The target is a DUF4326 domain-containing protein from a Caulobacteraceae bacterium: MHDKTTVVHNKKTPYEIYIGRPSKWGNPFKVGIHGKRGECIELYRDWIHQPKQKELFDAAQKELKGKVLGCWCSPNPCHGDVLKEIVDSL

The starting binder is a nanobody: QVQLQESGGGLVQAGGSLRLSCAASGNIGDDRFDGWYRQAPGKERELVAGILSEGRAVYADSVKGRFTISRDNAKNTVYLQMNSLKPEDTAVYYCAVTDLGRRSSGEPEDYWGQGTQVTVSS

Predicted structure:
């Protein structure tokens, strides 16, 4: 049982919840269009913290806490790190 | 059908200012990212400034403190105020809108303008 939410590579480690596209958790900011990887992650951070995204923000805290999250990006930085921060701040 | 029209480009001396406008028509969702991008000859297009639905703005490091993005929701128009212009700012500037409300369908939709030339002489 995990006390903390973790992010793993979806092809290397079993996971409980997929957080890539297409899913409501996916990062809508594309590397090569909206910026480099770090810039797209910061756009995602800014976006999900907007008041109009409260439903998604609250859903992350409710649904992702203590879960193993799968995406293509791990161990590289990605938007899953933002989701983990949101959940771990409880 | 979404259409974007840029205006305000032109030739300006270094140190000068320009204000770009991007008027949008058609149906774009209210969860959106409005951006200004630029592309100089032989270089990749880069995001210069962007603004989220609730007003948070982001800037490329090369333009911070000199450029300001803003949006007038009533006019469905996005502005880029460019101050202290440098020859390195010379590029075609494009506005674009990303519809963020489509993220769970696989890909957000992006709408692009045709571009406006900005030339900064030394």
């Amino acid at each position: 049982m995990h006390d903390k939410t973790t992010v793993v590579h979806n092809k290397k480690t079993p996971y409980e919840i997929y957080i890539g596209r297409p899913s409501k958790w996916g990062n809508p900011f594309k590397v090569g269009i909206h910026g480099k990887r770090g810039e797209c992650i910061e756009l995602y951070r800014d976006w999900i913290h907007q008041p109009k995204q409260k439903e998604l923000f609250d859903a992350a805290q409710k649904e992702l806490k203590g879960k193993v999250l799968g995406c293509w990006c791990s161990p590289n930085p990605c938007h899953g790190d933002v989701l983990k921060e949101i959940v771990d701040s409880l | 059908q979404v259409q974007l029209q840029e205006s305000g480009g032109g030739l300006v001396q270094a140190g000068g200012s320009l204000r770009l406008s991007c008027a949008a028509s058609g149906n774009i969702g209210d969860d959106r990212f409005d951006g200004w991008y630029r592309q100089a000859p032989g270089k990749e297009r880069e995001l210069v400034a962007g603004i989220l639905s609730e007003g948070r703005a982001v800037y490329a490091d090369s333009v911070k403190g000199r450029f300001t993005i803003s949006r007038d929701n009533a006019k469905n128009t996005v502005y880029l105020q460019m101050n202290s212009l440098k020859p390195e700012d010379t590029a075609v500037y494009y506005c674009a809108v990303t519809d963020l409300g489509r993220r769970s369908s696989g890909e957000p939709e992006d709408y692009w303008g045709q571009g406006t030339q900005v030339t900064v002489s030394s």

Residues are numbered sequentially along each chain, with no antibody numbering scheme. The structures are computed, and each outcome is inferred from how a prediction model scores the interface, not from measurement.

The target's site spans helices and loops. Pro28, Phe29, Leu43 and Trp47 form a hydrophobic patch, bordered by polar residues such as Lys30, His34, Asp46, Gln50 and Lys52. The binder covers the patch with Phe33, Leu52 and Leu100. Each variant is made from and compared with the baseline, the best design so far.

What happens with Arg56→Asn in CDR2 plus Arg103→Tyr, Ser105→Leu and Pro108→Trp in CDR3?

Result: The variant ranks about the same, so the baseline stays. Tyr103 rests against target Lys24 and Leu56, and Trp108 against target Arg21, Gly26 and Pro28, but salt bridges to target Asp46 and Arg21 disappear. The new packing may offset the lost charge pairs.

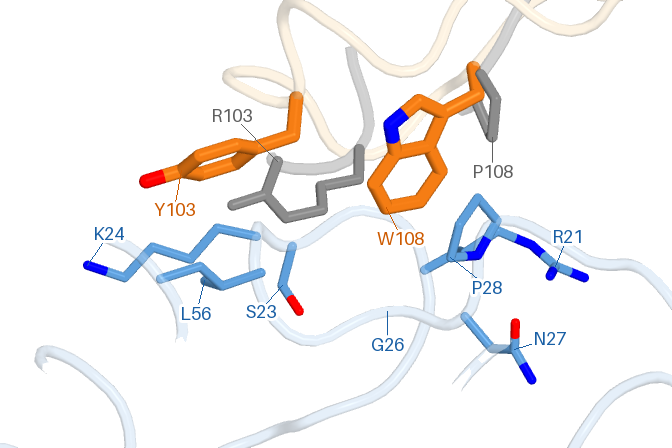
Arg103→Tyr and Pro108→Trp near target Arg21, Lys24, Pro28 and Leu56, with old side chains gray, new ones orange and target residues blue. Throughout, dashed lines are the polar contacts of just the one model drawn; a bond that most other predictions lack is treated as absent in the text.

How does Leu52→Tyr in CDR2 fare alongside Glu107→Tyr in CDR3?

Result: The pair ranks worse and is dropped. Tyr52 keeps leucine's partners and adds a hydrogen bond to the backbone of target Leu43, while Tyr107 gives up the salt bridge to target Arg21 and finds no replacement. Binder Phe33 and Leu47 also come off target His34, so either added bulk or lost charge could be responsible.

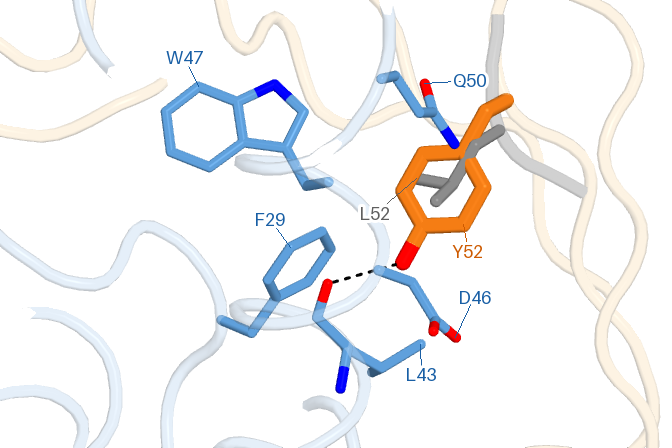
Leu52→Tyr among target Phe29, Leu43, Asp46, Trp47 and Gln50.

What does Ser53→Asn in CDR2 do?

Result: It is predicted to strengthen binding and joins the baseline. Serine lies against target Lys52, whereas asparagine hydrogen-bonds to target Gln50, which its longer reach and amide group probably suit. Elsewhere, binder Leu52 gains contact with target Leu43, and framework Tyr37 bonds to the backbone of target Ile33.

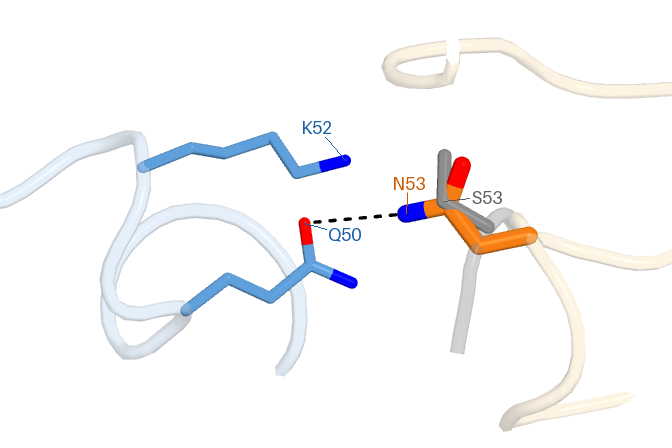
Ser53→Asn beside target Gln50 and Lys52.

What comes of changing CDR3 with Arg103→Val, Ser104→Tyr, Ser105→Ile and Pro108→Ile?

Result: The modelled interface improves, and all four swaps are carried forward. Val103 sits against target Pro28 and Trp47, and Tyr104 reaches target Lys24, Glu55 and Leu56, where serine has no lasting partner. Ile108 keeps the contact with target Pro28, while Ile105 holds none. Broader nonpolar packing seems to outweigh binder Glu107's lost salt bridges to target Arg21 and Lys30, though no single swap can take the credit.

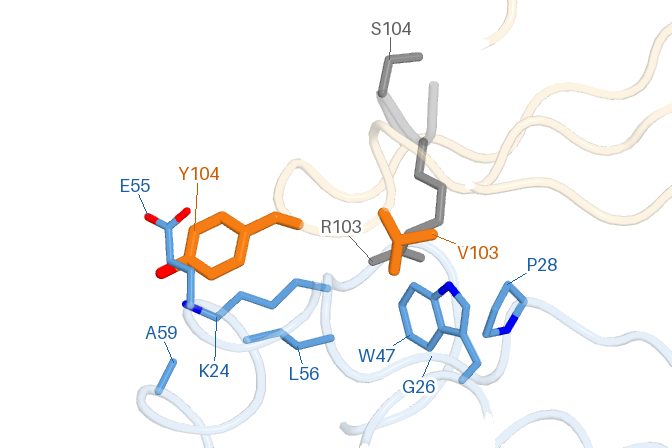
Arg103→Val and Ser104→Tyr with target Lys24, Pro28, Trp47, Glu55 and Leu56.

Where do Tyr59→Ile in CDR2 and Tyr104→Phe in CDR3 leave the design?

Result: Its rank is essentially unchanged, and neither swap is kept. Position 59 loses only a glancing contact with target Glu39. Phe104 meets the same target residues as tyrosine, suggesting that the hydroxyl adds little.

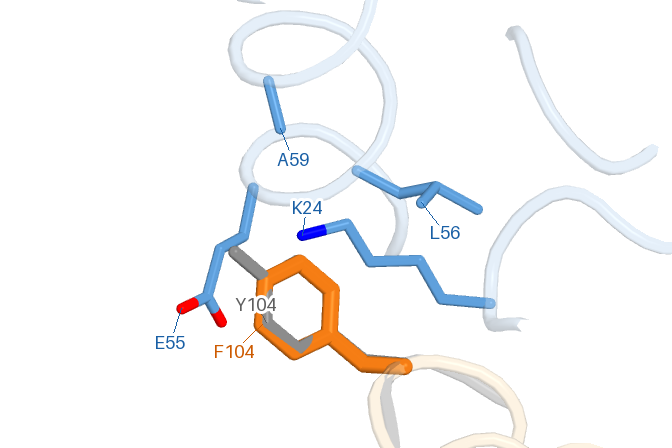
Tyr104→Phe beside target Lys24, Glu55, Leu56 and Ala59.

What is the effect of Leu100→Pro in CDR3?

Result: The variant ranks far lower, so leucine stays. Proline still contacts target Pro28, Phe29 and Trp47, and the packing lost elsewhere, at target Ile33 and Glu55, hardly explains so large a fall. Proline's short, rigid ring may fill the space less well or strain the loop.

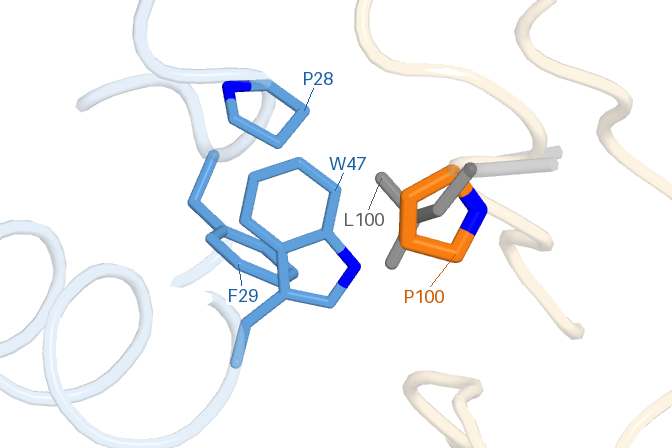
Leu100→Pro against target Pro28, Phe29 and Trp47.

How do Asp31→Gly in CDR1, Arg56→Phe in CDR2, and Leu100→Val and Tyr104→Leu in CDR3 work together?

Result: The combination is inferior by the score and is set aside. Gly31 loses the hydrogen bonds to target Trp47 and Gln53, and Phe56 touches target Asp46 without forming a salt bridge. Val100 keeps leucine's partners, but Leu104 retains only target Lys24. Any of these changes could contribute.

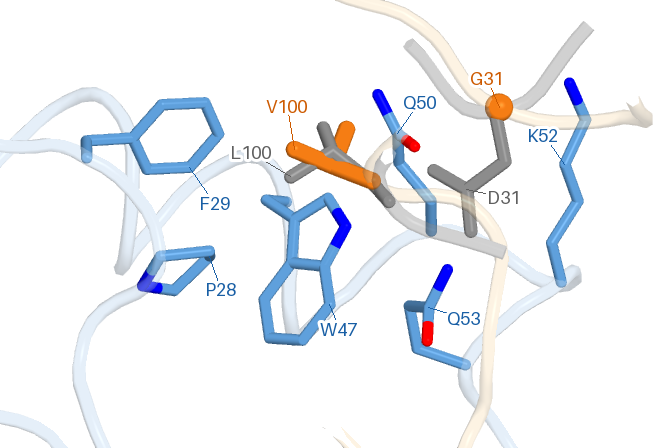
Leu100→Val and Asp31→Gly near target Pro28, Phe29, Trp47, Lys52 and Gln53.

What follows from Phe33→Gln in CDR1?

Result: The modelled interface deteriorates sharply, and the baseline holds. Phenylalanine nestles against target Phe29, His34 and Leu43. The model cannot place the glutamine variant reliably, so its contacts are unknown. A flexible polar amide is probably a poor substitute for a ring on this largely hydrophobic surface.

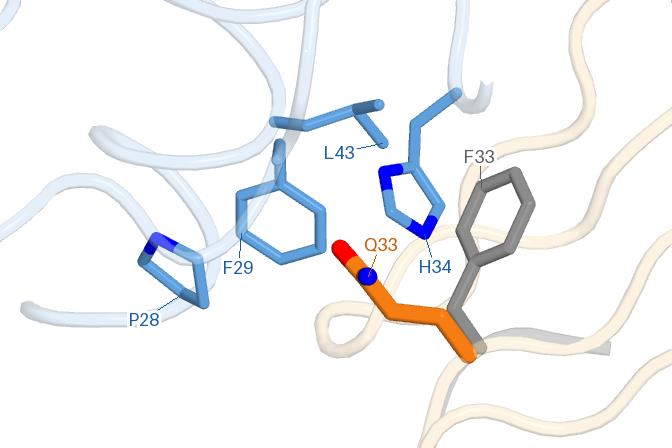
Phe33→Gln, overlaid on the baseline's pose, with target Pro28, Phe29, His34 and Leu43.

What if Asn53→Ser in CDR2 accompanies Tyr104→Pro in CDR3?

Result: This variant ranks far worse and is discarded. Ser53 loses the hydrogen bond to target Gln50, Pro104 lets go of target Lys24, Glu55 and Leu56, and the binder shifts on the site. Proline may also distort the loop, but the two swaps' effects cannot be separated.

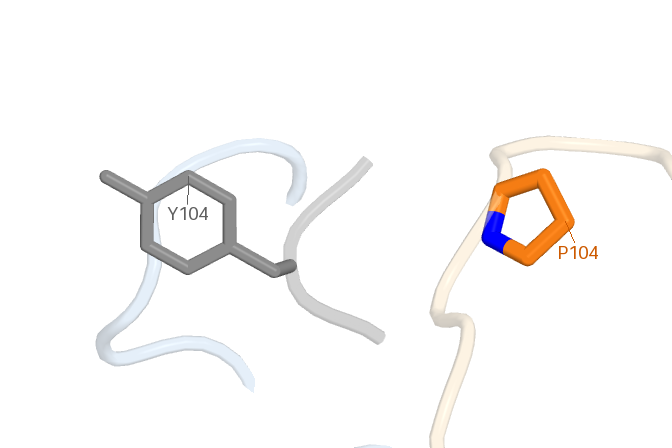
Tyr104→Pro, with no target residue near enough to be drawn.

How does the design respond to Val103→Asn in CDR3?

Result: The swap is predicted to weaken binding and is not kept. Asn103 still lies against target Pro28 and Trp47, but neighbouring binder Tyr104 loses its packing with target Lys24, Glu55 and Leu56. Nonpolar valine may both match the patch better and help position that ring.

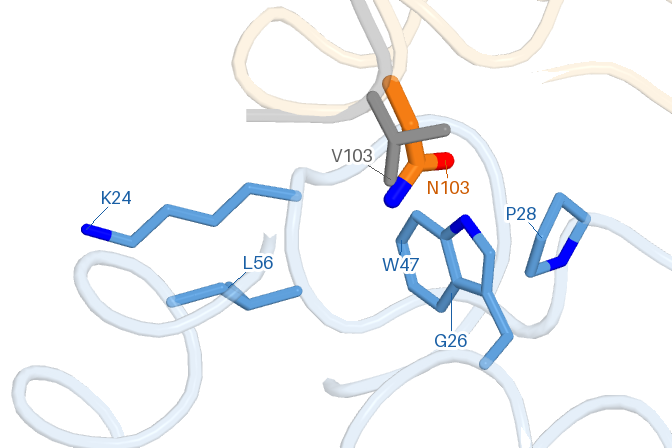
Val103→Asn near target Lys24, Pro28, Trp47 and Leu56.

What do Tyr104→Gly and Ile108→Leu do in CDR3?

Result: They rank lower, leaving the baseline in place. Leu108 meets target Pro28 as isoleucine does, whereas Gly104 only grazes target Lys24 and no longer reaches Glu55 or Leu56. The missing ring is the likelier cause, although it is not tested alone.

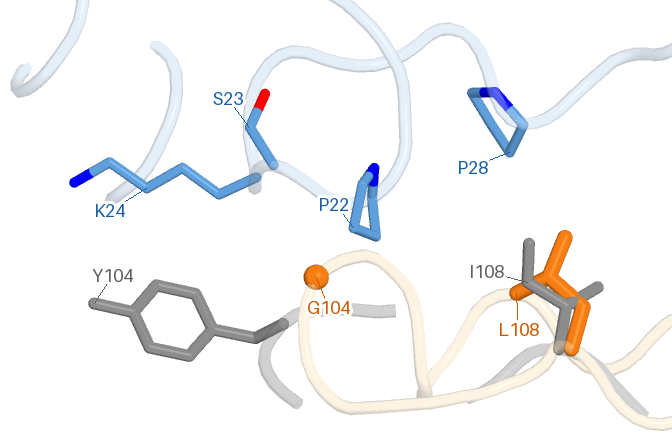
Tyr104→Gly and Ile108→Leu with target Pro22, Ser23, Lys24 and Pro28.

What about Gly106→Thr in CDR3?

Result: The design ranks worse, so glycine remains. Both residues merely brush the target loop around Pro22. With threonine, however, binder Val103 leaves target Pro28 and binder Tyr104 leaves target Glu55. Glycine may permit a backbone shape that seats its neighbours.

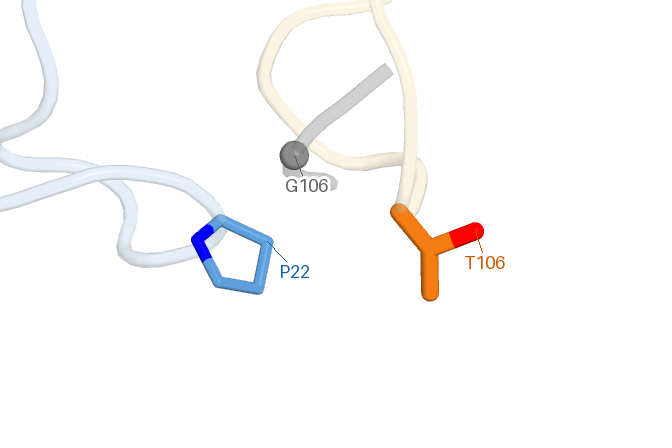
Gly106→Thr beside target Pro22.

How does a variant with Leu52→Ile in CDR2 and Ile108→Leu in CDR3 compare?

Result: It is inferior by the score and is dropped. Ile52 trades target Asp46 for Gln50, and Leu108 adds packing and a backbone hydrogen bond with target Lys30. Meanwhile, framework Leu47 comes off target His34, and framework Asp61 loses its salt bridge to target Lys36. These mixed changes offer no clear explanation.

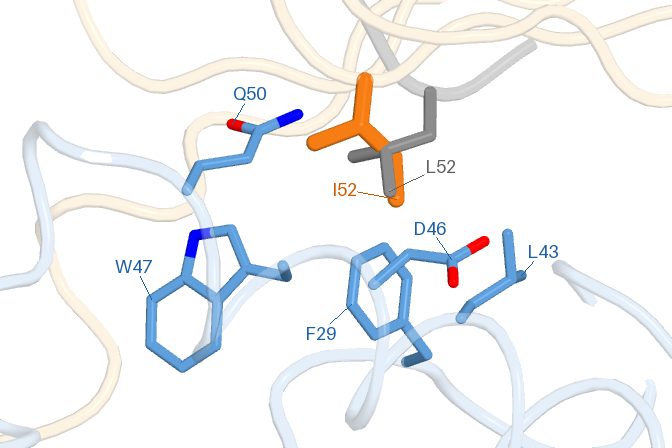
Leu52→Ile among target Phe29, Leu43, Asp46, Trp47 and Gln50.

What happens when Asp31→Asn in CDR1 is paired with Gly106→Pro in CDR3?

Result: The modelled interface deteriorates, and neither swap is adopted. Asn31 preserves the hydrogen bonds to target Trp47 and Gln53 but removes a negative charge beside target Lys52. Binder Tyr104 slips off target Glu55 and Leu56, which echoes the threonine variant and may mean that replacing Gly106 disturbs the loop.

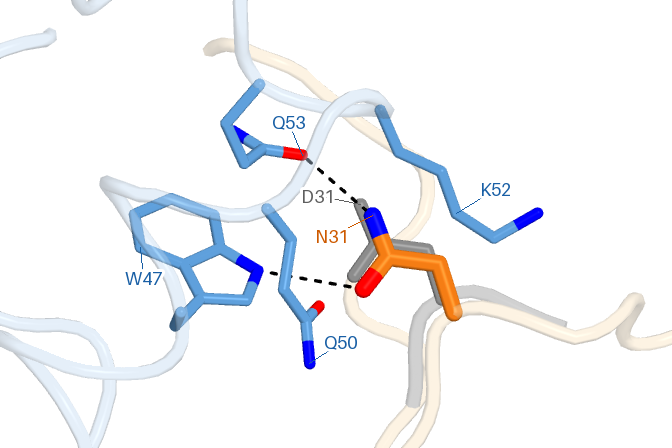
Asp31→Asn near target Trp47, Gln50, Lys52 and Gln53.

What comes of Asp30→Glu in CDR1, Arg56→Lys in CDR2, and Val103→Thr and Gly106→Lys in CDR3?

Result: Together they are predicted to weaken binding greatly, so the baseline stands. Glu30 makes a backbone hydrogen bond with target Lys52. Lys56, despite keeping the charge, loses arginine's salt bridge to target Asp46 and its packing against Glu42 and Leu43. Thr103 only skims the target, and Lys106 finds no stable partner. Several losses probably add up.

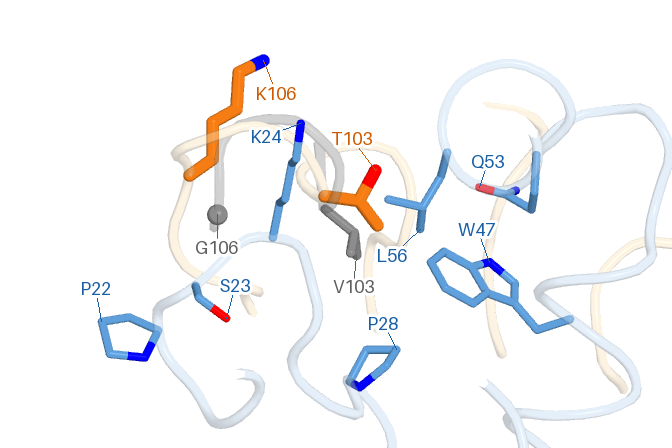
Val103→Thr and Gly106→Lys with target Pro22, Lys24, Pro28 and Trp47.

How do Glu54→Ser in CDR2 and Asp110→Glu in CDR3 fare?

Result: The variant ranks higher and becomes the baseline. Glu54 has no consistent partner, whereas Ser54 hydrogen-bonds to target Asp46. Glu110 gives up the salt bridge to target Lys30, while binder Asp30 gains one with target Lys52. A neutral hydroxyl plausibly suits the target's Asp46 better than another acid, but neither swap is tested alone.

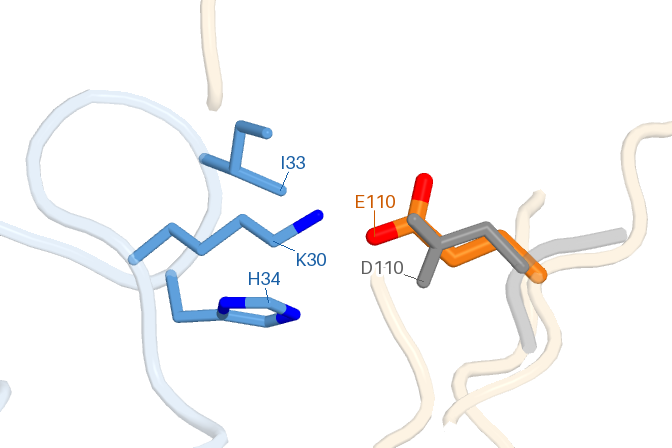
Asp110→Glu beside target Lys30, Ile33 and His34.

This last variant is the best overall, ranking far above the start with a confidently predicted interface. It carries Ser53→Asn, Glu54→Ser, Arg103→Val, Ser104→Tyr, Ser105→Ile, Pro108→Ile and Asp110→Glu.

Its sequence is: QVQLQESGGGLVQAGGSLRLSCAASGNIGDDRFDGWYRQAPGKERELVAGILNSGRAVYADSVKGRFTISRDNAKNTVYLQMNSLKPEDTAVYYCAVTDLGRVYIGEIEEYWGQGTQVTVSS

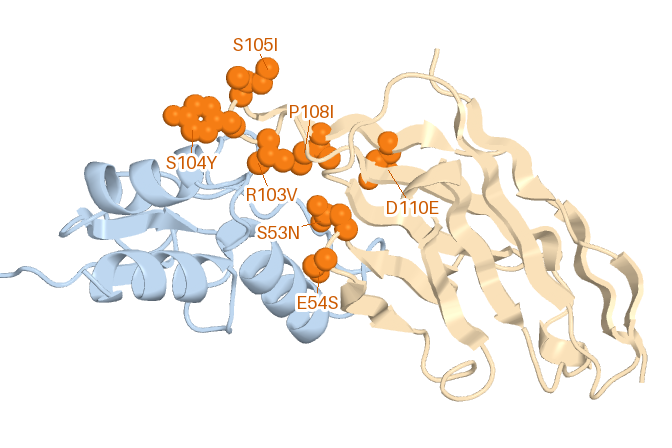
The final complex, with the target pale blue, the binder pale orange and side chains that differ from the start as orange spheres.

Against this target, the predictions favor nonpolar cover for Pro28, Phe29, Leu43 and Trp47. The binder supplies it with aromatic Phe33 and aliphatic Leu52, Leu100, Val103 and Ile108. A ring at binder position 104, either tyrosine or phenylalanine, extends the packing to target Lys24, Glu55 and Leu56, apparently helped by binder Gly106.

Around the edge, they favor binder Asn53 for its hydrogen bond to target Gln50. With less direct evidence, they also favor binder Asp31 facing target Trp47 and Gln53, and binder Ser54 and Arg56 facing target Asp46.

The binder changes they argue against most clearly are polar amides at 33 or 103, proline at 100 and threonine at 106. Other replacements for Gly106, and nonaromatic replacements for Tyr104, also look unfavorable, though they are seen only alongside other swaps.